Biochemist: How does a small helical protein grip a site where greasy strands lie among charged side chains and exposed loop backbone? The target is the motility quorum-sensing regulator from Cytophagales, the toxin partner of MqsA.

Its sequence is: MVTEEDVNCFLREFKEKMKIYEVLFINREKNTNTLLALEITPNKRIEILKALQAKDYSEGPKPEILYNGADMWVFGYLLKKKEIYIKITMGQTNNPVICISFHIAEHKMSYPFKTNKHNEKSNHRQRNDID

The 72-residue starting binder is: MTIVEELFRVLEAQPGQSAEIQLEILAFIAQDVFAGDPQTSGDSTEEEREEGERAYEETRDYLKKQEEKENQ

In silico complex, binder last:
């Protein structure tokens, strides 16, 4: 069973590899049309990938069955009141990480590790520092 | 637009990639088609999935032949 720490580990590794190799965005029409629909620049996608957290995790790892490529991981991200479906993978050794999907979600997504962050931000339940 | 046309169009939209990376791109597109994931492939039919798999394999074979010729 996938744990929140598994997601944190993946995201840490993915983000470190982004710094070294770059991100390859697959230019399917659904993905590129999303940039127009959201009125965002290509660079905004990189900023969103860097901002992903375990709370954004939805599904995966999903195996790449045909050619035993790296596992695929699915995240959702809310931007401009639209839920963005994001599928990313570590890619092959010494090659870029890959963003396979980046488009407005067509179906409701689930978030196994999402908590009620708004209630946590009240911090009134926390009272003080835990030092 | 057919799945074959989409695979070909994606390769045309990402020029300058090595054959290895082009195959990786195609593998993930084909995987989405075969998995039937409604978020990425929509409701593809079995015929469309089989056509996509054939197109991927033909492209792989073509790229391998080109790579072998360059290495001779």
């Amino acid at each position: 069973m996938v744990t929140e720490e598994d997601v944190n580990c993946f995201l840490r590794e993915f983000k470190e590899k982004m710094k070294i190799y770059e991100v390859l965005f697959i230019n399917r029409e659904k993905n590129t049309n999303t940039l127009l629909a959201l009125e965002i620049t290509p660079n905004k996608r990189i900023e969103i990938l860097k901002a992903l957290q375990a709370k954004d995790y939805s599904e995966g790892p999903k195996p790449e069955i045909l050619y035993n490529g790296a596992d695929m991981w699915v995240f959702g991200y809310l931007l401009k009141k639209k839920e963005i479906y994001i599928k990313i993978t570590m890619g092959q050794t010494n090659n870029p990480v890959i963003c396979i999907s980046f488009h407005i979600a067509e179906h409701k997504m689930s978030y196994p590790f999402k908590t009620n962050k708004h209630n946590e931000k009240s911090n009134h339940r926390q009272r003080n520092d835990i030092d | 637009m057919t799945i074959v046309e989409e695979l070909f169009r994606v390769l045309e939209a990402q020029p300058g990639q090595s054959a290895e990376i082009q195959l990786e791109i195609l593998a993930f597109i084909a995987q989405d088609v075969f998995a039937g994931d409604p978020q990425t492939s929509g409701d593809s039919t079995e015929e469309e999935r089989e056509e996509g798999e054939r197109a991927y394999e033909e492209t792989r074979d073509y790229l391998k032949k080109q790579e072998e010729k360059e290495n001779q």

Structural biologist: All the complexes here are computed, and the binding outcomes are predicted from them rather than measured. Initially, binder helix 1 lies along target residues 25 to 28, helix 2 crosses the strands, and the following loop reaches target Tyr85 and His107.

Biochemist: Does Ile25→Phe/Ala30→Trp reduce the binder's hold?

Structural biologist: No, the predicted hold is about the same, so the start remains the running best. Binder Phe25 adds target Ile98 to its contacts with Leu24 and Ile26, and Trp30 rests against target Leu66, which alanine only grazes. Lost hydrogen bonds from helix 1 to target Asn27 may offset that packing.

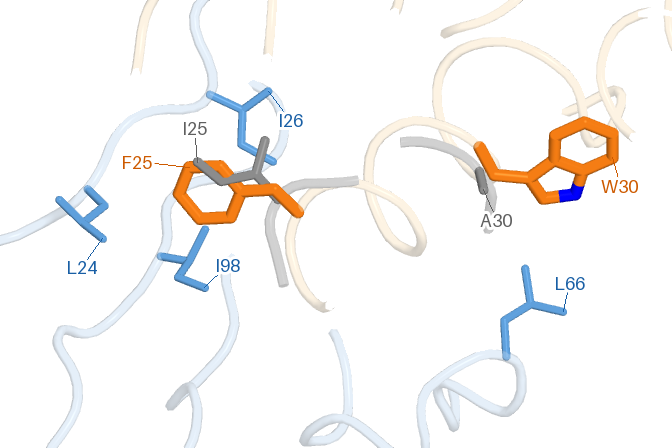
Ile25→Phe/Ala30→Trp, with old side chains gray, new ones orange, and target Leu24, Ile26, Leu66 and Ile98 blue. Throughout, dashed lines are the polar contacts of just the one model drawn; some don't hold up in repeat predictions, and the text doesn't count them.

Biochemist: Will the target be bound less tightly after Glu67→Ala?

Structural biologist: No, more tightly in the prediction, and this becomes the running best. Neither side chain at this helix 3 position makes steady target contact. Binder Glu20 and Glu24 gain hydrogen bonds to target Tyr67 and Gln92, respectively, but the link to the change is unclear.

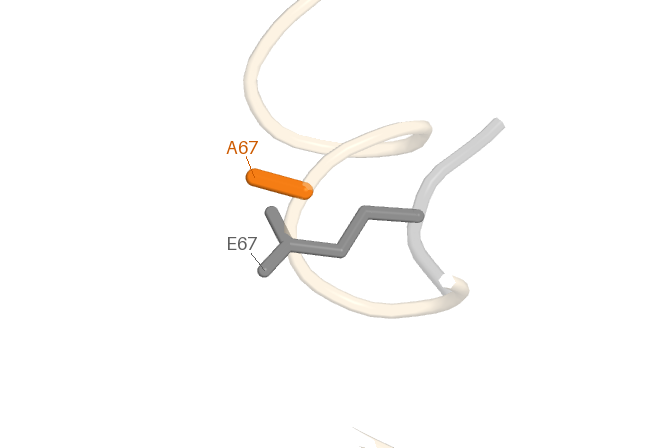
Glu67→Ala, with the old binder overlaid on the new pose and no target residue near enough to draw.

Biochemist: Would you keep Gln14→Leu/Gln17→Asn/Ala30→Leu or drop it?

Structural biologist: Drop it; predicted binding suffers. Binder Gln14 hydrogen-bonds to the backbone of target Phe25 and Asn27, whereas leucine only brushes target Leu24 and Phe25. Binder positions 17 and 30 remain marginal. Losing hydrogen bonds for so little packing may be the cost, though no change is isolated.

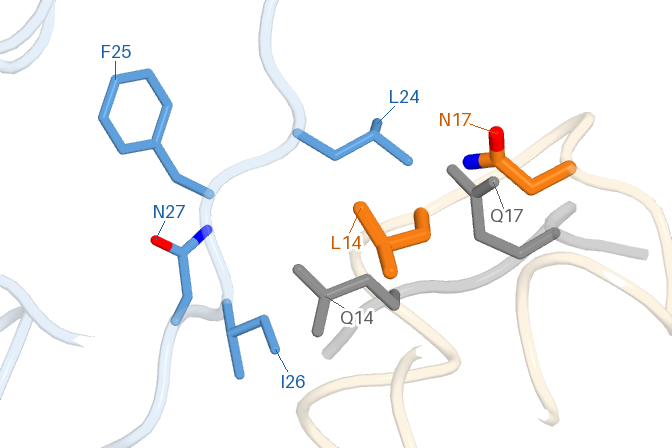
Gln14→Leu/Gln17→Asn beside target Leu24, Phe25, Ile26 and Asn27.

Biochemist: Does Leu23→Glu loosen the hold?

Structural biologist: Yes, the computed hold is reduced. Both side chains lie against target Tyr67 from helix 2, but a carboxylate probably suits the aromatic ring less than leucine does. Binder Glu20 also loses its hydrogen bond to that tyrosine. Leucine stays.

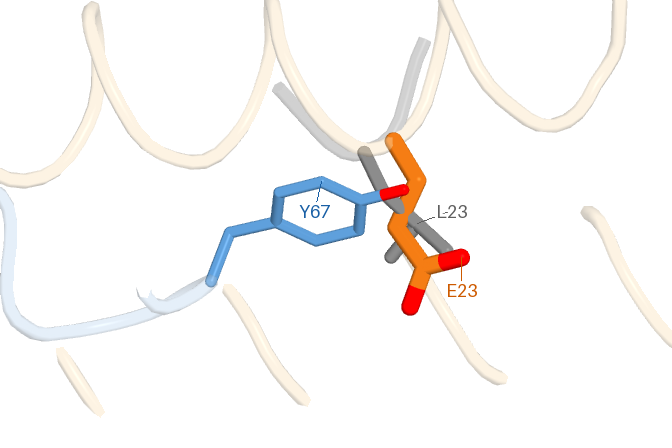
Leu23→Glu beside target Tyr67.

Biochemist: Is binding less tight with Gln14→Asp/Phe28→Gln/Gln31→Met?

Structural biologist: Yes, it is predicted to be far weaker, and no reliable pose emerges. In the running best, binder Phe28 nestles among target Glu64, Met72, Thr89 and Ile100, Gln31 hydrogen-bonds to the backbone of target Pro63 and Ile65, and Gln14 also bonds to target backbone. Replacing all three leaves the blame unresolved.

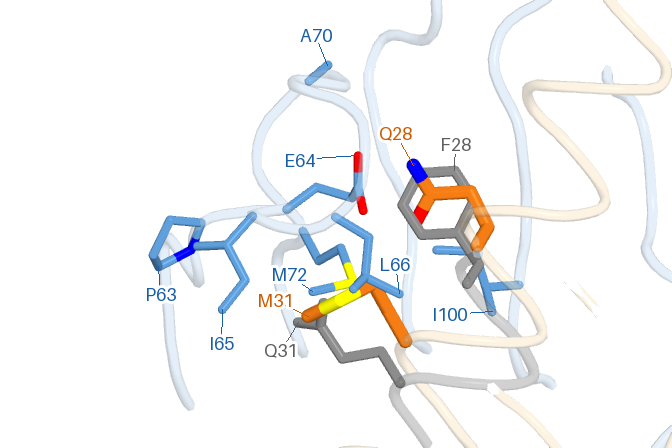
Phe28→Gln/Gln31→Met with target Pro63, Glu64, Ile65, Met72 and Ile100.

Biochemist: Keep or drop Arg9→Glu?

Structural biologist: Either way; predicted binding hardly shifts, and the running best stands. Binder Arg9, on helix 1, only skims target Glu29, and glutamate finds no steady partner. The tolerated charge reversal suggests that this attraction contributes little.

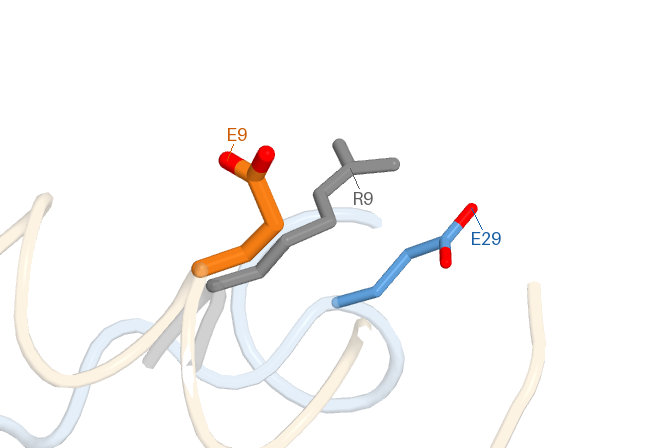
Arg9→Glu near target Glu29.

Biochemist: Does Arg9→Gln reduce the hold?

Structural biologist: No, the predicted hold becomes much firmer, giving a new running best. Where arginine makes a glancing contact, binder Gln9 hydrogen-bonds to the backbone of target Asn27 and Glu29. Since glutamate brings no gain, the neutral amide probably matters more than removing the positive charge.

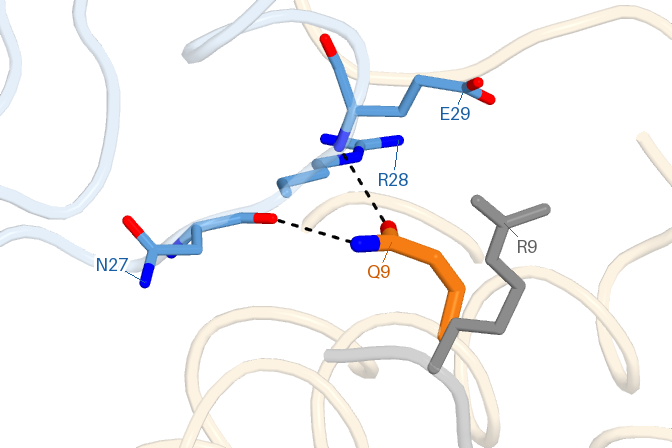
Arg9→Gln beside target Asn27, Arg28 and Glu29.

Biochemist: Will the target be held less tightly after Gln14→Phe/Pro15→Ser/Ala55→Tyr?

Structural biologist: No, more tightly in the model, and all three carry forward. Binder position 14 trades hydrogen bonds with target Asn27 for aromatic packing against target Leu24 and Ile26. The ring may cover this patch better than the earlier leucine, though Ser15 and Tyr55, which lack steady target contacts, could help indirectly. The gain comes despite binder Gln9 losing its hydrogen bonds.

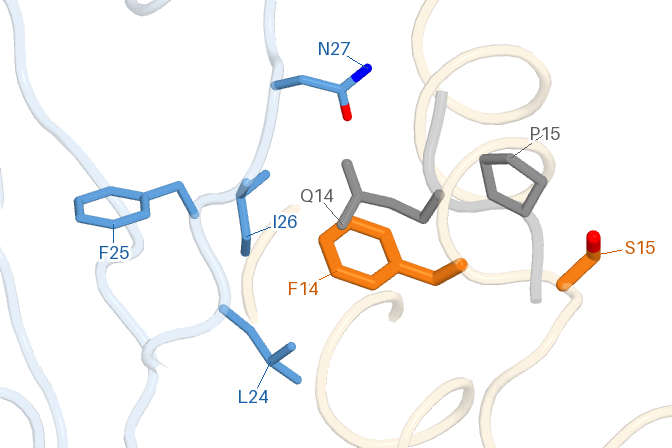
Gln14→Phe/Pro15→Ser with target Leu24, Phe25, Ile26 and Asn27.

Biochemist: Would you keep Glu24→Leu/Ile25→Met/Ala27→Ser?

Structural biologist: Drop it; predicted binding suffers badly. On helix 2, leucine still touches target Gln92 and Ile98 but cannot make glutamate's hydrogen bond to the Gln92 backbone. Binder Met25 keeps isoleucine's partners, and Ser27 settles against target Leu66. The missing bond is a plausible cause, but this step doesn't isolate it.

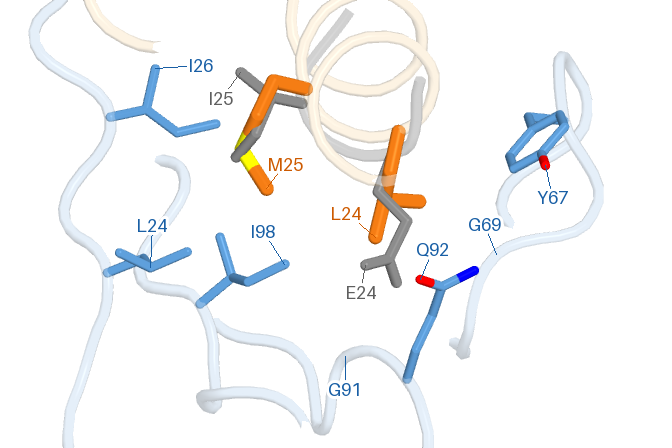
Glu24→Leu/Ile25→Met with target Leu24, Ile26, Gln92 and Ile98.

Biochemist: Does Gln39→Ser weaken the grip?

Structural biologist: Yes, the modelled grip weakens, so glutamine stays. From the binder's loop, Gln39 fits against target Tyr85 and residues 105 to 107, while its backbone hydrogen-bonds to target Lys30 and His103. Serine keeps no steady contact, suggesting that the longer side chain helps seat the loop's backbone too.

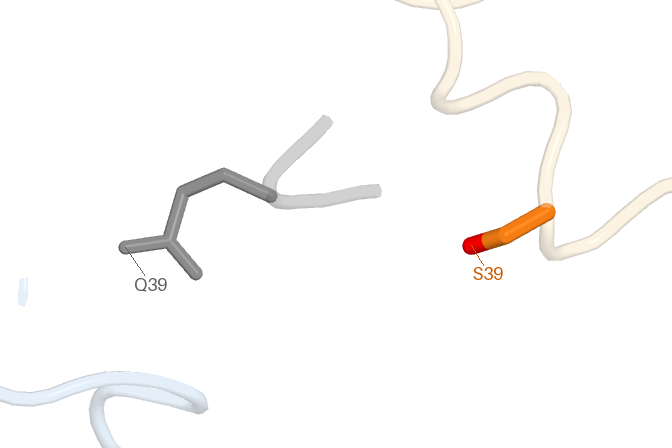
Gln39→Ser, with the old binder overlaid on the new pose and no target residue near enough to draw.

Biochemist: Is the target bound less tightly after Asp32→Tyr?

Structural biologist: Yes, far less tightly by prediction, so aspartate stays. Binder Asp32, on helix 2, forms salt bridges with target Arg28 and Lys87. With tyrosine, the binder cannot be placed with confidence. This basic spot probably needs the negative charge, a compact side chain, or both.

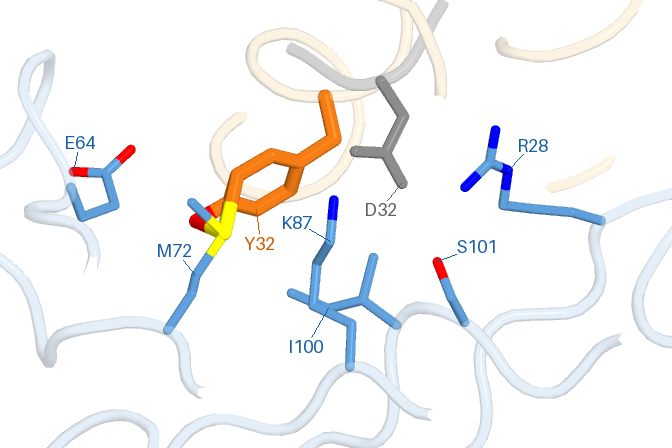
Asp32→Tyr with target Arg28, Lys87, Ile100 and Ser101.

Biochemist: Keep or drop Ile29→Val/Gly42→Leu?

Structural biologist: Keep it as the running best; predicted binding improves. Binder Val29 retains isoleucine's contact with target Ile26 and adds Arg28, which Leu42 now grazes from the binder's loop. Binder Asp32 loses its salt bridge to that arginine but keeps target Lys87. Repacking around the arginine may help, though neither change earns the credit alone.

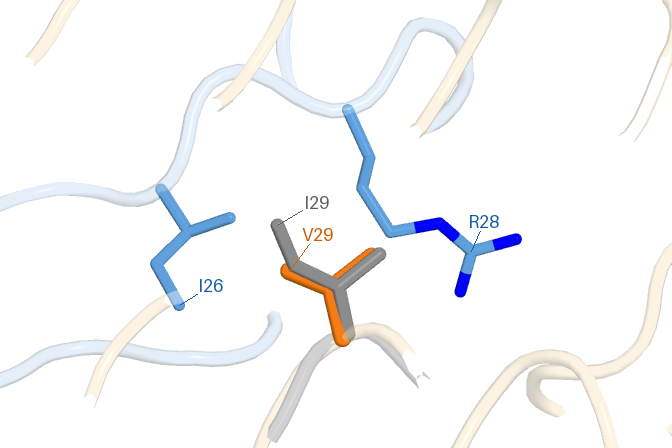
Ile29→Val beside target Ile26 and Arg28.

Biochemist: Does Ile25→Arg reduce the hold?

Structural biologist: Yes, the expected hold is reduced, and isoleucine stays. Arginine leaves target Ile26 and Ile98 for Leu24, and binder Val10 loses packing as well. With phenylalanine tolerated earlier, the likely problem is putting charge on a hydrophobic patch.

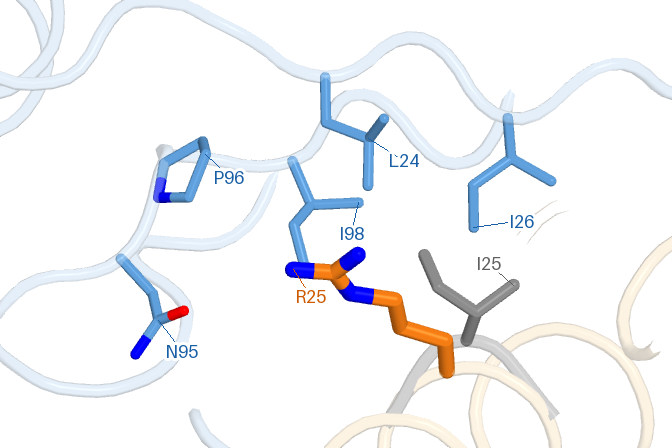
Ile25→Arg among target Leu24, Ile26 and Ile98.

Biochemist: Will binding be less tight after Pro38→Arg?

Structural biologist: No, about equally tight in the prediction. Arginine in the binder's loop leans on target His107, which proline only brushes, but the extra contact brings no clear benefit. The running best is unchanged.

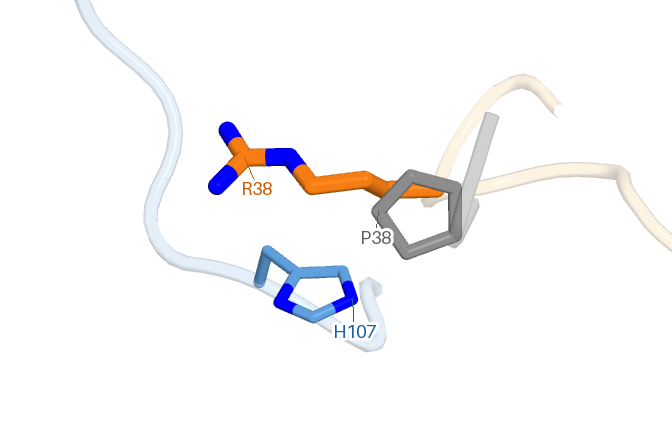
Pro38→Arg beside target His107.

Biochemist: Would you keep Gln17→Ile/Glu24→Ser/Phe28→Lys?

Structural biologist: Drop it; computed binding suffers. Binder Lys28 keeps most of the ring's neighbours and adds a salt bridge to target Glu64, but loses target Ile98. Binder Ser24 lacks the bond to target Gln92's backbone, and position 17 remains peripheral. The new charge pair apparently cannot repay the combined losses.

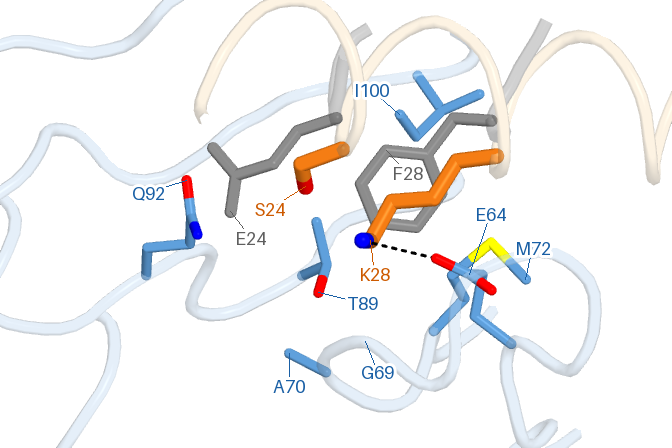
Glu24→Ser/Phe28→Lys with target Glu64, Met72, Thr89, Gln92 and Ile100.

Biochemist: Does Glu24→Lys/Gln31→Arg loosen the hold?

Structural biologist: Yes, the predicted hold is greatly reduced, so neither carries forward. Binder Lys24 bonds to the backbone of target Tyr67 and Asn68 instead of Gln92. Binder Arg31 keeps the bond to target Pro63 and touches Met72, but loses the bond to Ile65. These new contacts seem poor substitutes, though either change could dominate.

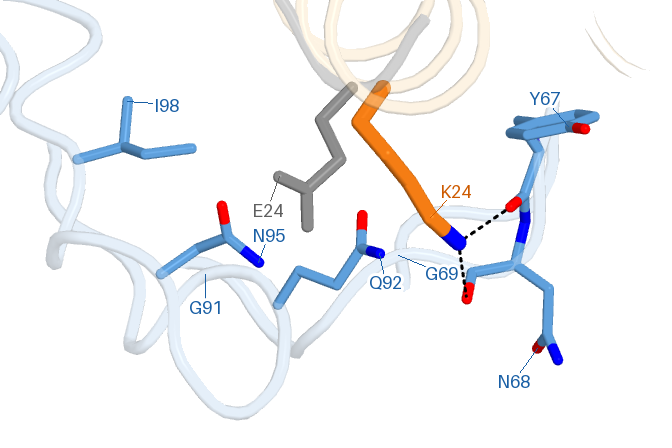
Glu24→Lys with target Tyr67, Asn68, Gln92 and Ile98.

Biochemist: Will the target be bound less tightly after Ile21→Leu?

Structural biologist: No, about equally tightly in the model, so isoleucine remains. This helix 2 side chain moves from target Asn95 and Pro96 to target Leu24, apparently an even exchange of packing.

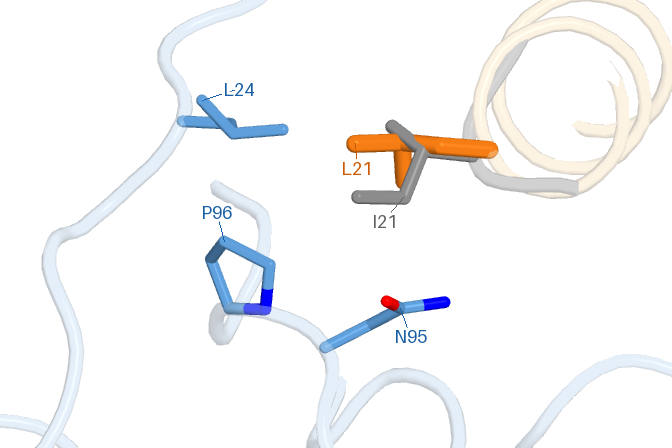
Ile21→Leu with target Leu24, Asn95 and Pro96.

Biochemist: Which design is best overall?

Structural biologist: The one carrying Arg9→Gln/Gln14→Phe/Pro15→Ser/Ile29→Val/Gly42→Leu/Ala55→Tyr/Glu67→Ala. It is predicted to bind far better than the start, with a confidently modelled interface.

Its sequence is: MTIVEELFQVLEAFSGQSAEIQLEILAFVAQDVFAGDPQTSLDSTEEEREEGERYYEETRDYLKKQAEKENQ

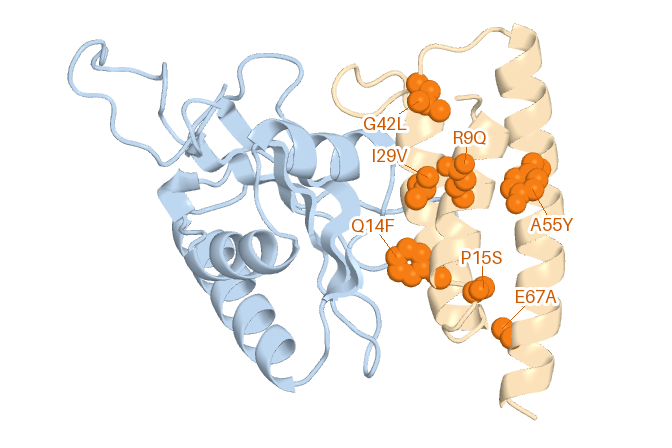
The final complex, with the target pale blue, the binder pale orange, and side chains that differ from the start as orange spheres.

Biochemist: What does this target want from a binder?

Structural biologist: The predictions favor a hydrophobic face over the strands. Binder Val10, Phe14, Ile25 and Val29 gather around target Ile26, binder Phe28 sits against target Met72, Thr89, Ile98 and Ile100, and binder Leu23 covers target Tyr67 in an adjoining loop.

Around that face, they favor polar groups with suitable reach: a compact acid at binder position 32 for target Lys87, and a long amide at 39 for the target's 105 to 107 loop. Binder Glu24 and Gln31 bond to target backbone and look worth preserving, although their evidence, like Phe28's, comes from combined changes. Glutamine at binder position 9 and alanine at 67 also help in the predictions, though the final contacts don't show why.

They argue against charge at binder positions 23 and 25, a bulky neutral ring at 32, and a short side chain at 39. Positions 21 and 38 tolerate the replacements tried, and added contact at the edge need not improve predicted binding.